The starting design was an antibody Fv set against a largely helical surface of an HTH merR-type domain-containing protein from Chloroflexota. All structures and outcomes here came from computational prediction, and binding was never measured.

Target: MATKKDDPLYVISVAARMIGVHPQTLRYYERAGLIEPARSEGNHRYYSERNLERLRLIKMMMDDMGMNLAGVEVVLKLTEKVRAQEYQIKQLILENRRLISEQEMPALKGGDLSKR

Starting design: VH: EVQLQQSGAEIVRSGASVKLSCAASGFTFTAKSMHWVKQRPEQGLEWIGWINLKTGSTAYAPKFQGKATMTADTSSNTAYLQLSRLTSEDTAVYFCNGEYIGYNDPLENYWGQGTTLTVSS VL: DVLMTQTPLSLPVSLGDQASISCRSSQSLALYKDIYLLEWYLQKPGQSPKLLIYKASNRASGVPDRFSGSGSGTDFTLKISRVEAEDLGVYYCFQGYQDPLTFGGGTKLEIK

In silico complex, binder last:
């Protein structure tokens, strides 16, 4: 489910100024698969708050941690995998709870209480 | 052993459209983007655009806006270049170029063998 | 658009010579600090281009160490320390930073 953080809010020039990089750096990151902005009608790219969070993380990893782009890509990919697995675990927990409830409900409805 | 296999030579009449293909195969194919490059007879290389193979995101050189359309099919690892309203200026060899970033930060790229397009009047 | 100017346009050599090819961009190719998105390609007759150098100075896999790239900002150089017959062809520089991405005009390396 999309969140408000995924709303396409900023054109490339604004996003680049907010991050402190050249707009072409953002296009390179898109080409390299490090970010995935939305497209509007007519070729304009729009960046969400979630895109900006990811870009700030990329910049922090390179500036403060001295990481190269290959390392940044690995960290971002692993982070995506962890988040996807966490979501999957949550869904499985919910389904497990539903299935357990259905087993108990049939037993209570099935007439076991009505017969001895 | 990544390979980019491009579709065969085409002869197409002026005014028509054509769709060229570039199929990737190999042991570990992790391409991020595919570039398309035009080379007219005895001329230099001319960049058409890139397409991100996962997201379908594109960028085009201004000369090819409205002329070229890049698409990708992630299920078959195939990129496509469609050229519309063909003229003699479109007669050229068209290359695909897959761009990959390896784990040790080497740029790896691979080129298809090229597709010769001839536009007849 | 970033204009990529290669010099010379033709470079006649004898086998075993050193060769040097210059590429100048009209704008900086710096992605981040000392990372420049400048590539060198060799295209032999009838073949697809082959990547030689990426990020201005890194040799691609399988490229002999007689090839070296250098430069920064807007000025880049490809050097071949001892030209061999298999090195003949057309060399292109390519900037992969600013859309639209652009090739240089090419430098033909050929026998005197």
């Amino acid at each position: 489910m999309a969140t408000k953080k995924d709303d396409p809010l900023y054109v490339i020039s604004v996003a680049a100024r907010m991050i402190g990089v050249h707009p072409q750096t953002l296009r390179y990151y898109e080409r390299a698969g490090l970010i995935e902005p939305a497209r509007s009608e007519g070729n304009h790219r729009y960046y969400s708050e979630r895109n900006l969070e990811r870009l700030r993380l990329i910049k922090m990893m390179m500036d403060d941690m001295g990481m190269n782009l290959a390392g940044v890509e690995v960290v971002l990919k692993l982070t995506e995998k962890v988040r996807a697995q966490e979501y999957q675990i949550k869904q499985l927990i919910l389904e497990n709870r539903r299935l357990i409830s259905e087993q108990e409900m049939p037993a209570l409805k099935g007439g076991d209480l009505s017969k001895r | 052993e990544v390979q980019l296999q491009q579709s065969g030579a085409e002869i197409v009449r002026s005014g028509a459209s054509v769709k060229l293909s570039c199929a990737a195969s190999g042991f570990t194919f992790t391409a991020k983007s595919m570039h398309w490059v035009k080379q007219r007879p005895e001329q230099g290389l001319e960049w058409i655009g890139w397409i991100n193979l996962k997201t379908g995101s594109t960028a085009y050189a201004p000369k090819f806006q409205g002329k070229a359309t890049m698409t990708a099919d992630t299920s078959s690892n195939t990129a496509y270049l469609q050229l519309s309203r063909l003229t003699s200026e479109d007669t050229a060899v068209y290359f695909c170029n897959g761009e990959y970033i390896g784990y040790n930060d080497p740029l790896e790229n691979y080129w298809g063998q090229g597709t010769t397009l001839t536009v007849s009047s | 658009d970033v204009l990529m100017t290669q010099t010379p346009l033709s470079l006649p050599v004898s086998l075993g010579d050193q060769a040097s090819i210059s590429c100048r961009s009209s704008q900086s190719l710096a992605l981040y600090k000392d990372i420049y998105l400048l590539e060198w390609y060799l295209q032999k007759p009838g073949q697809s281009p082959k990547l030689l150098i990426y990020k201005a100075s890194n040799r691609a896999s399988g490229v002999p160490d007689r090839f070296s790239g250098s430069g920064s900002g807007t000025d880049f150089t490809l050097k071949i320390s001892r030209v061999e017959a298999e090195d003949l062809g057309v060399y292109y520089c390519f900037q992969g930073y600013q859309d639209p991405l652009t090739f240089g005009g090419g430098t033909k390396l050929e026998i005197k």

Binder residues carry H: or L: for the heavy or light chain, and target residues have no prefix. Numbering runs sequentially along each chain rather than by an antibody scheme.

In the starting model, R31 lay against H:H35 and H:W50, formed a salt bridge with H:E99, and shared hydrogen bonds with H:N52 and L:G96. CDR-L3 met Q24, T25 and R27, while CDR-L1 covered Y28 and reached M62 and D63. Each candidate was built from and compared with the reference, the best design up to that point.

## Candidate 1: L:L37I and L:Y97L

Together, L:L37I and L:Y97L were predicted to be deleterious. Isoleucine in CDR-L1 still rested on Y28. Leucine in CDR-L3 kept contact with Q24 but lost the tyrosine's packing and hydrogen bond with T25, and the H:T58 backbone lost its bond to R45. The missing T25 contacts were a plausible cause, although neither mutation was tested alone.

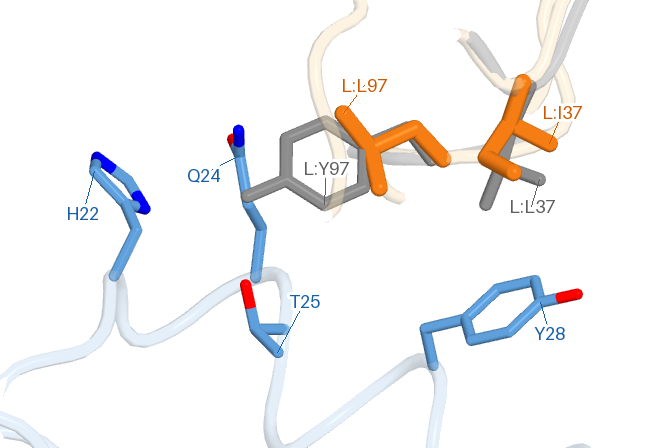
L:Y97L and L:L37I near H22, Q24, T25 and Y28, with old side chains gray, new ones orange and target residues blue. The close-ups each come from a single predicted structure, whose polar contacts are dashed; the text counts only contacts that most of the models share.

## Candidate 2: L:Q98T and L:L101D

The CDR-L3 pair L:Q98T and L:L101D was predicted to be strongly deleterious. L:Q98 had leaned on Q24 and L:L101 had grazed R31, but the mutant could not be placed reliably. Aspartate near arginine may look attractive, yet a charge shielded from water is costly unless well paired, which may have mattered here.

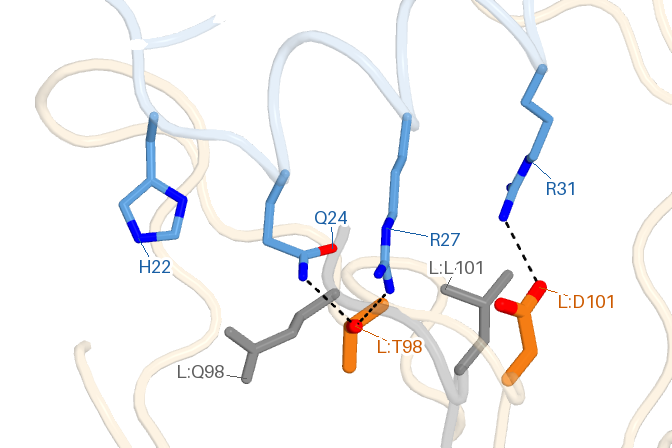
L:Q98T and L:L101D with target H22, Q24, R27 and R31.

## Candidate 3: H:W50I

For H:W50I, the prediction was strongly deleterious. The CDR-H2 tryptophan had lain against both E30 and R31, and without it no dependable pose emerged. A small branched side chain probably could not replace the broad, flat ring supporting those long side chains.

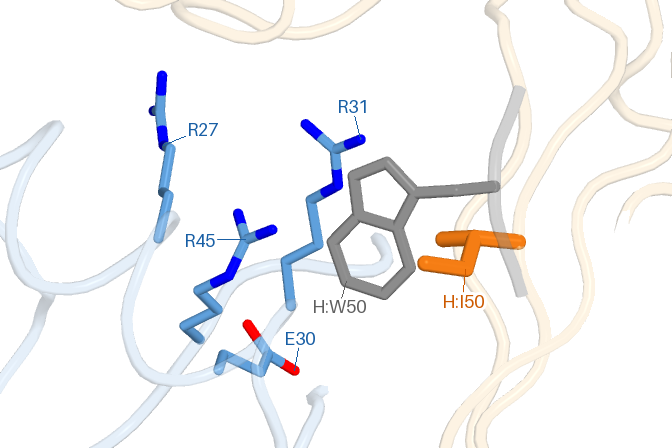
H:W50I beside target R27, E30, R31 and R45.

## Candidate 4: H:A59L and L:D99I

Combining H:A59L with L:D99I had a large deleterious effect in the model. H:A59 had sat just within reach of R27, R39 and R45, while L:D99 had formed a salt bridge with R27. The new complex was too uncertain to interpret, but adding hydrophobic bulk and removing an acid seemed ill suited to this arginine cluster.

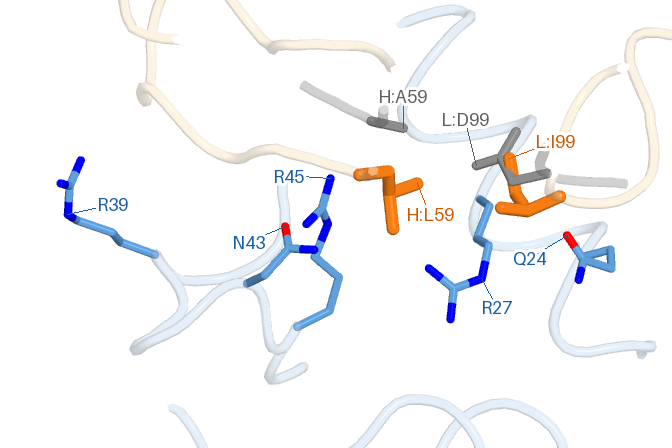
L:D99I and H:A59L with target Q24, R27, R39, N43 and R45.

## Candidate 5: L:L37W and L:L101I

L:L37W with L:L101I was predicted to be severely deleterious. The leucines had contacted Y28 and, faintly, R31, and their replacement left no trustworthy pose. Tryptophan may have crowded Y28, though its effect could not be separated from the isoleucine's.

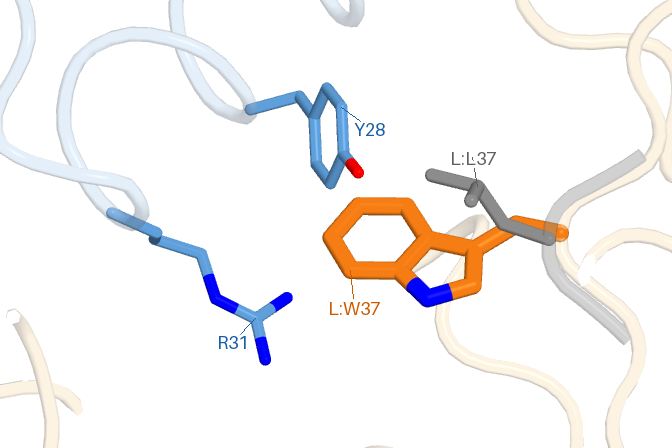
L:L37W near target Y28 and R31.

## Candidate 6: L:D99S

The single mutation L:D99S came out as strongly deleterious in the prediction. Aspartate had hydrogen-bonded to Q24 through its backbone and paired with R27 through its side chain. Serine gave no reliable placement. Since it offers the same backbone groups, the loss of negative charge was the likelier explanation.

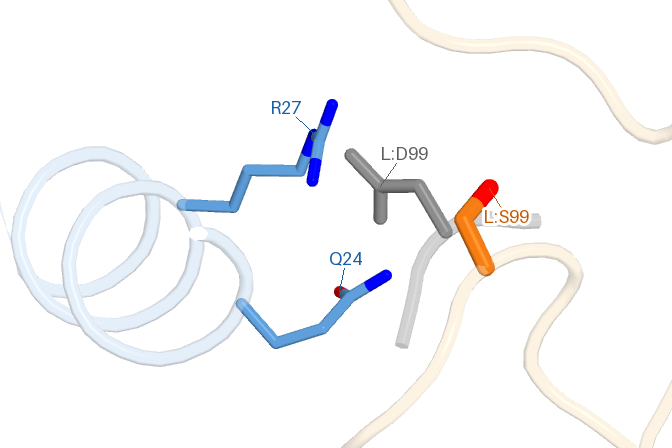
L:D99S beside target Q24 and R27.

## Candidate 7: H:S33L and H:A59V

A deleterious effect was predicted for H:S33L with H:A59V. The Fv adopted a different pose: H:L33 met R17 and H:V59 met H22, whereas the original residues had skirted R31 and the arginine cluster, respectively. This suggested that the original arrangement lacked room for at least one of the larger side chains.

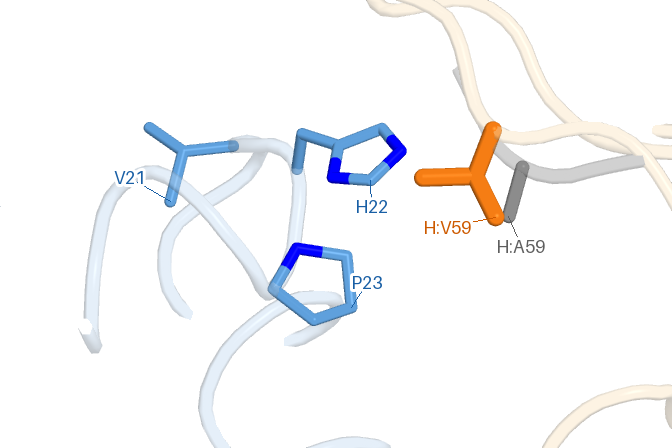
H:A59V with target V21, H22 and P23, the old binder overlaid on the new pose.

## Candidate 8: H:Y103F and L:Q98H

H:Y103F and L:Q98H were jointly predicted to be beneficial, and this candidate replaced the starting design as the reference. In CDR-H3, tyrosine had rested on V74, while phenylalanine only brushed A70. Histidine preserved the contact with Q24.

The gains appeared elsewhere, as H:I101 settled against A32 and H:S57 hydrogen-bonded to R39. The pair may have helped neighboring residues seat themselves, but neither mutation could be credited alone.

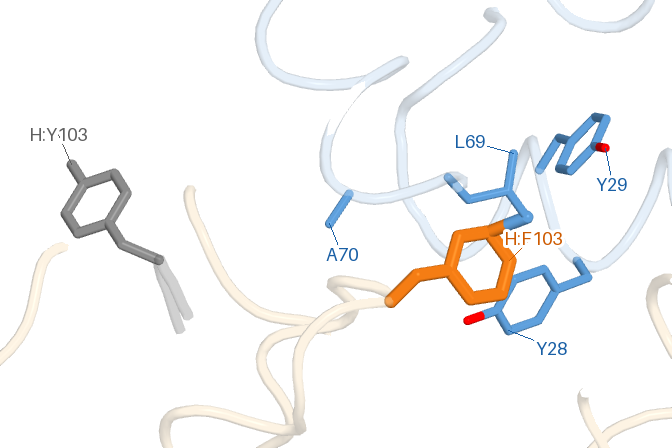
H:Y103F with target Y28, Y29, L69 and A70, the old binder overlaid on the new pose.

## Candidate 9: H:F103W

H:F103W was predicted to be neutral, so phenylalanine stayed. The larger ring lay against A70 and V74, while the bond from H:S57 to R39 disappeared. This position evidently accepted several aromatics without rewarding extra contact.

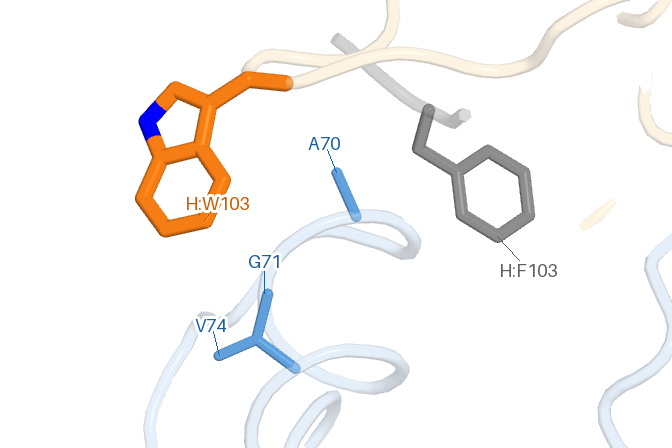
H:F103W with target A70, G71 and V74, the old binder overlaid on the new pose.

## Candidate 10: H:S33F

The modelled effect of H:S33F was strongly deleterious. This CDR-H1 serine had only grazed R31, yet phenylalanine left the binder without a credible pose. The ring probably did not fit among the residues enclosing R31, a reminder that light contact need not mean spare room.

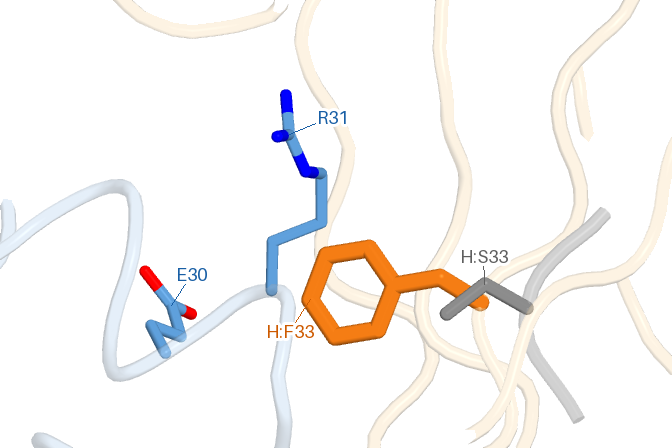
H:S33F near target E30 and R31.

## Candidate 11: L:L31F

L:L31F was predicted to be beneficial and entered the reference. Leucine had touched T25, Y28 and L69; phenylalanine kept T25 and Y28 and extended to Y29 and M62. A broad ring probably filled this patch of tyrosines and methionine better, enough to outweigh losing the H:S57 bond to R39.

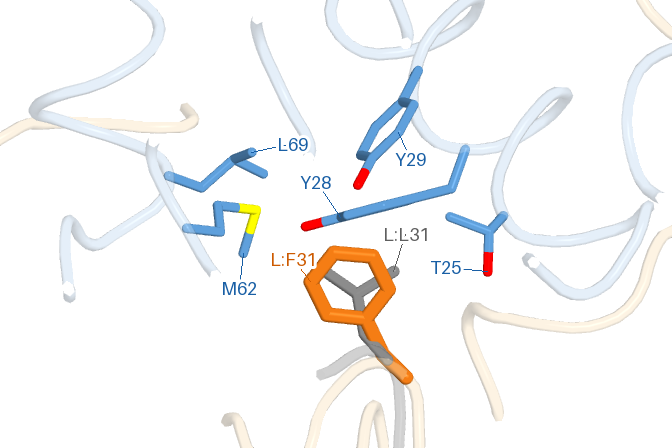
L:L31F among target T25, Y28, Y29, M62 and L69.

## Candidate 12: L:Y32I

The prediction for L:Y32I was deleterious. Isoleucine stayed against M62 but could not reproduce the tyrosine's hydrogen bonds to the M62 and D63 backbone or the D63 side chain. New bonds from L:K33 to the D63 backbone and from the H:T58 backbone to R45 apparently did not compensate.

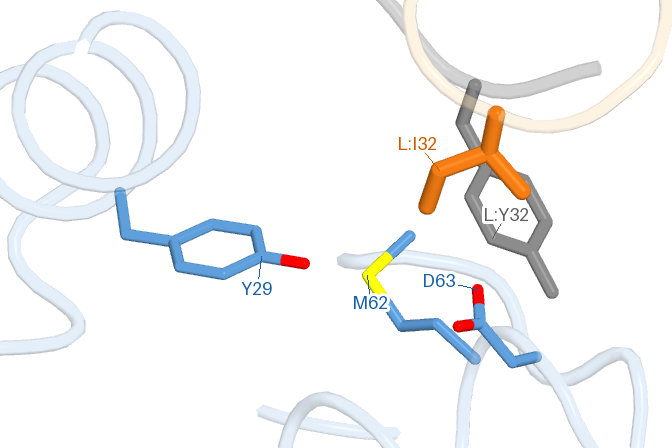
L:Y32I beside target Y29, M62 and D63.

## Candidate 13: L:L37R and L:G96E

Introducing L:L37R and L:G96E was predicted to be deleterious. Several contacts were gained, including a salt bridge from the glutamate to R31 and a hydrogen bond from the arginine to Y28. However, L:R37 also brought positive charge close to R31, and H:I101 came away from A32. Repulsion and the cost of burying charges may have exceeded the gains.

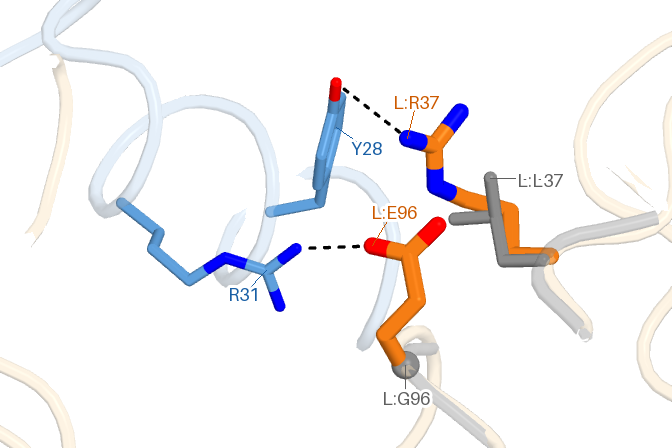
L:G96E and L:L37R with target Y28 and R31.

## Candidate 14: L:L37A and L:H98G

L:L37A plus L:H98G was strongly deleterious according to the model. Alanine no longer held Y28, and glycine scarcely reached Q24. L:F31 also lost T25, and the salt bridge between L:D99 and R27 opened. One or both of the trimmed side chains had probably helped position the light-chain loops.

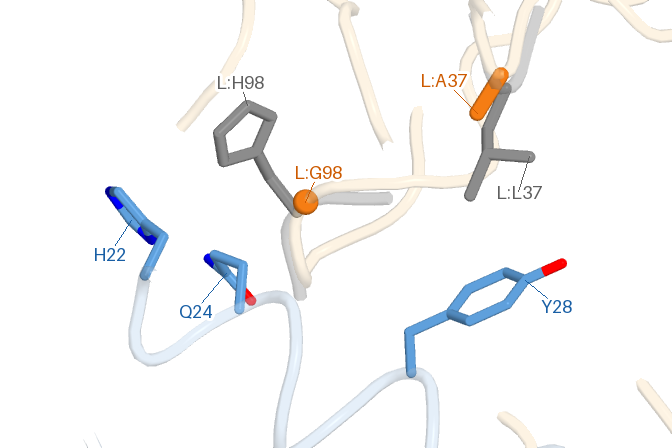
L:H98G and L:L37A with target H22, Q24 and Y28.

## Candidate 15: H:S33T

The predicted effect of H:S33T was neutral, and serine was retained. Threonine turned a glancing contact with R31 into packing and a hydrogen bond to its backbone. An extra methyl group was thus tolerated, but the contacts did not explain the absence of a gain.

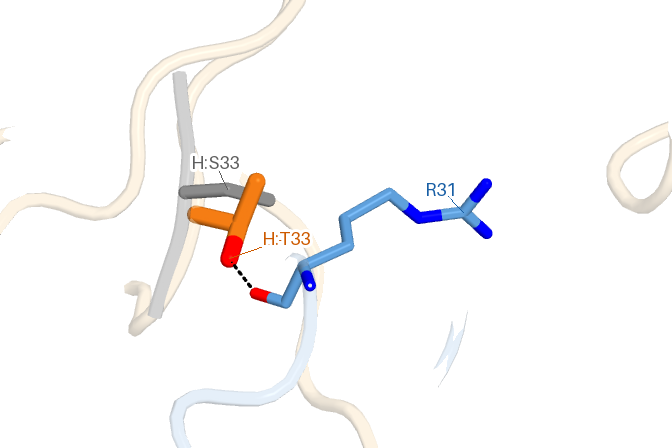
H:S33T beside target R31.

## Candidate 16: L:D99E

L:D99E was predicted to be beneficial and was carried into the reference. Glutamate kept the backbone bond to Q24 and still lay along R27, but its salt bridge went to R45 instead. The extra methylene probably placed the charge better within the arginine cluster, consistent with the poor results when serine or isoleucine removed it.

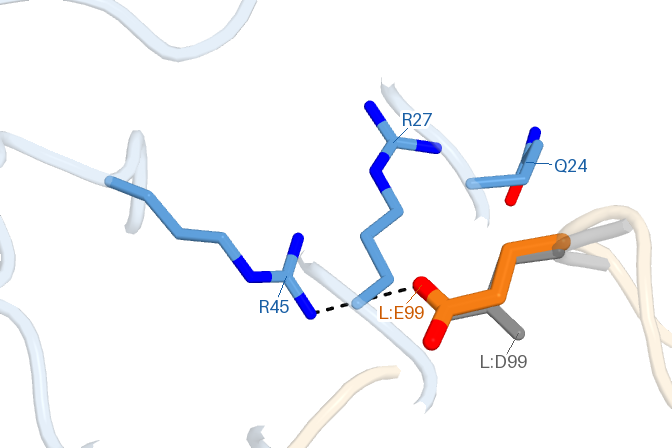
L:D99E with target Q24, R27 and R45.

## Candidate 17: H:T55S

H:T55S was predicted to be neutral, leaving the reference unchanged. Serine rested against E36 as threonine had, suggesting that the methyl group contributed little at this target loop.

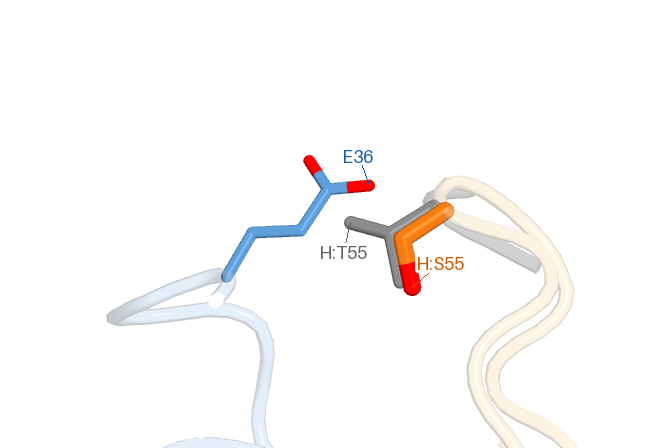
H:T55S beside target E36.

## The final design

The best design overall was candidate 16, carrying H:Y103F, L:L31F, L:Q98H and L:D99E. It was predicted to be far better than the start, and its interface was modelled with confidence.

Final design: VH: EVQLQQSGAEIVRSGASVKLSCAASGFTFTAKSMHWVKQRPEQGLEWIGWINLKTGSTAYAPKFQGKATMTADTSSNTAYLQLSRLTSEDTAVYFCNGEYIGFNDPLENYWGQGTTLTVSS VL: DVLMTQTPLSLPVSLGDQASISCRSSQSLAFYKDIYLLEWYLQKPGQSPKLLIYKASNRASGVPDRFSGSGSGTDFTLKISRVEAEDLGVYYCFQGYHEPLTFGGGTKLEIK

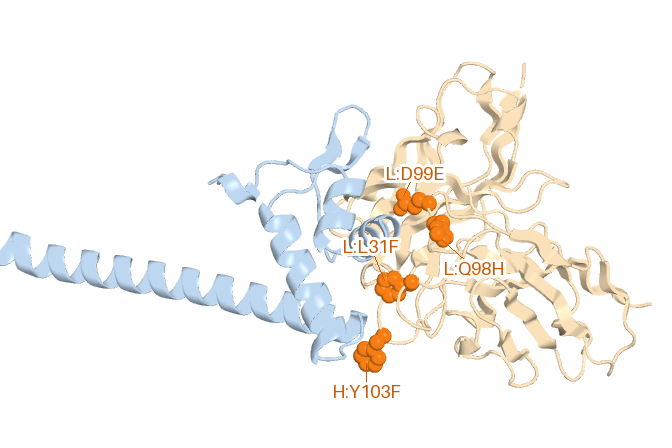
The final complex, with the target pale blue, the binder pale orange and side chains that differ from the start as orange spheres.

The predictions favored keeping R31 enclosed, with a broad aromatic at H:W50 and a small serine or threonine at H:33. H:H35, H:N52, H:E99 and L:G96 also contacted R31, though none was tested individually. H:103 accepted phenylalanine or tryptophan equally, and H:55 serine or threonine.

On the light chain, they favored phenylalanine at L:31 against Y28, Y29 and M62, a hydrogen-bonding tyrosine at L:32 for D63, and an acid at L:99, preferably glutamate, facing R27 and R45. Paired mutations gave less certain support for leucine at L:37 against Y28, tyrosine at L:97 against T25 and histidine at L:98 against Q24.

The predictions disfavored removing the L:99 charge, replacing the H:50 or L:32 rings with isoleucine, and adding bulk at H:33. Candidates that put new charges beside R31, or trimmed L:37 and L:98 together, also fared poorly. What they favored most consistently was preserving each contact's chemistry while adjusting its shape or reach.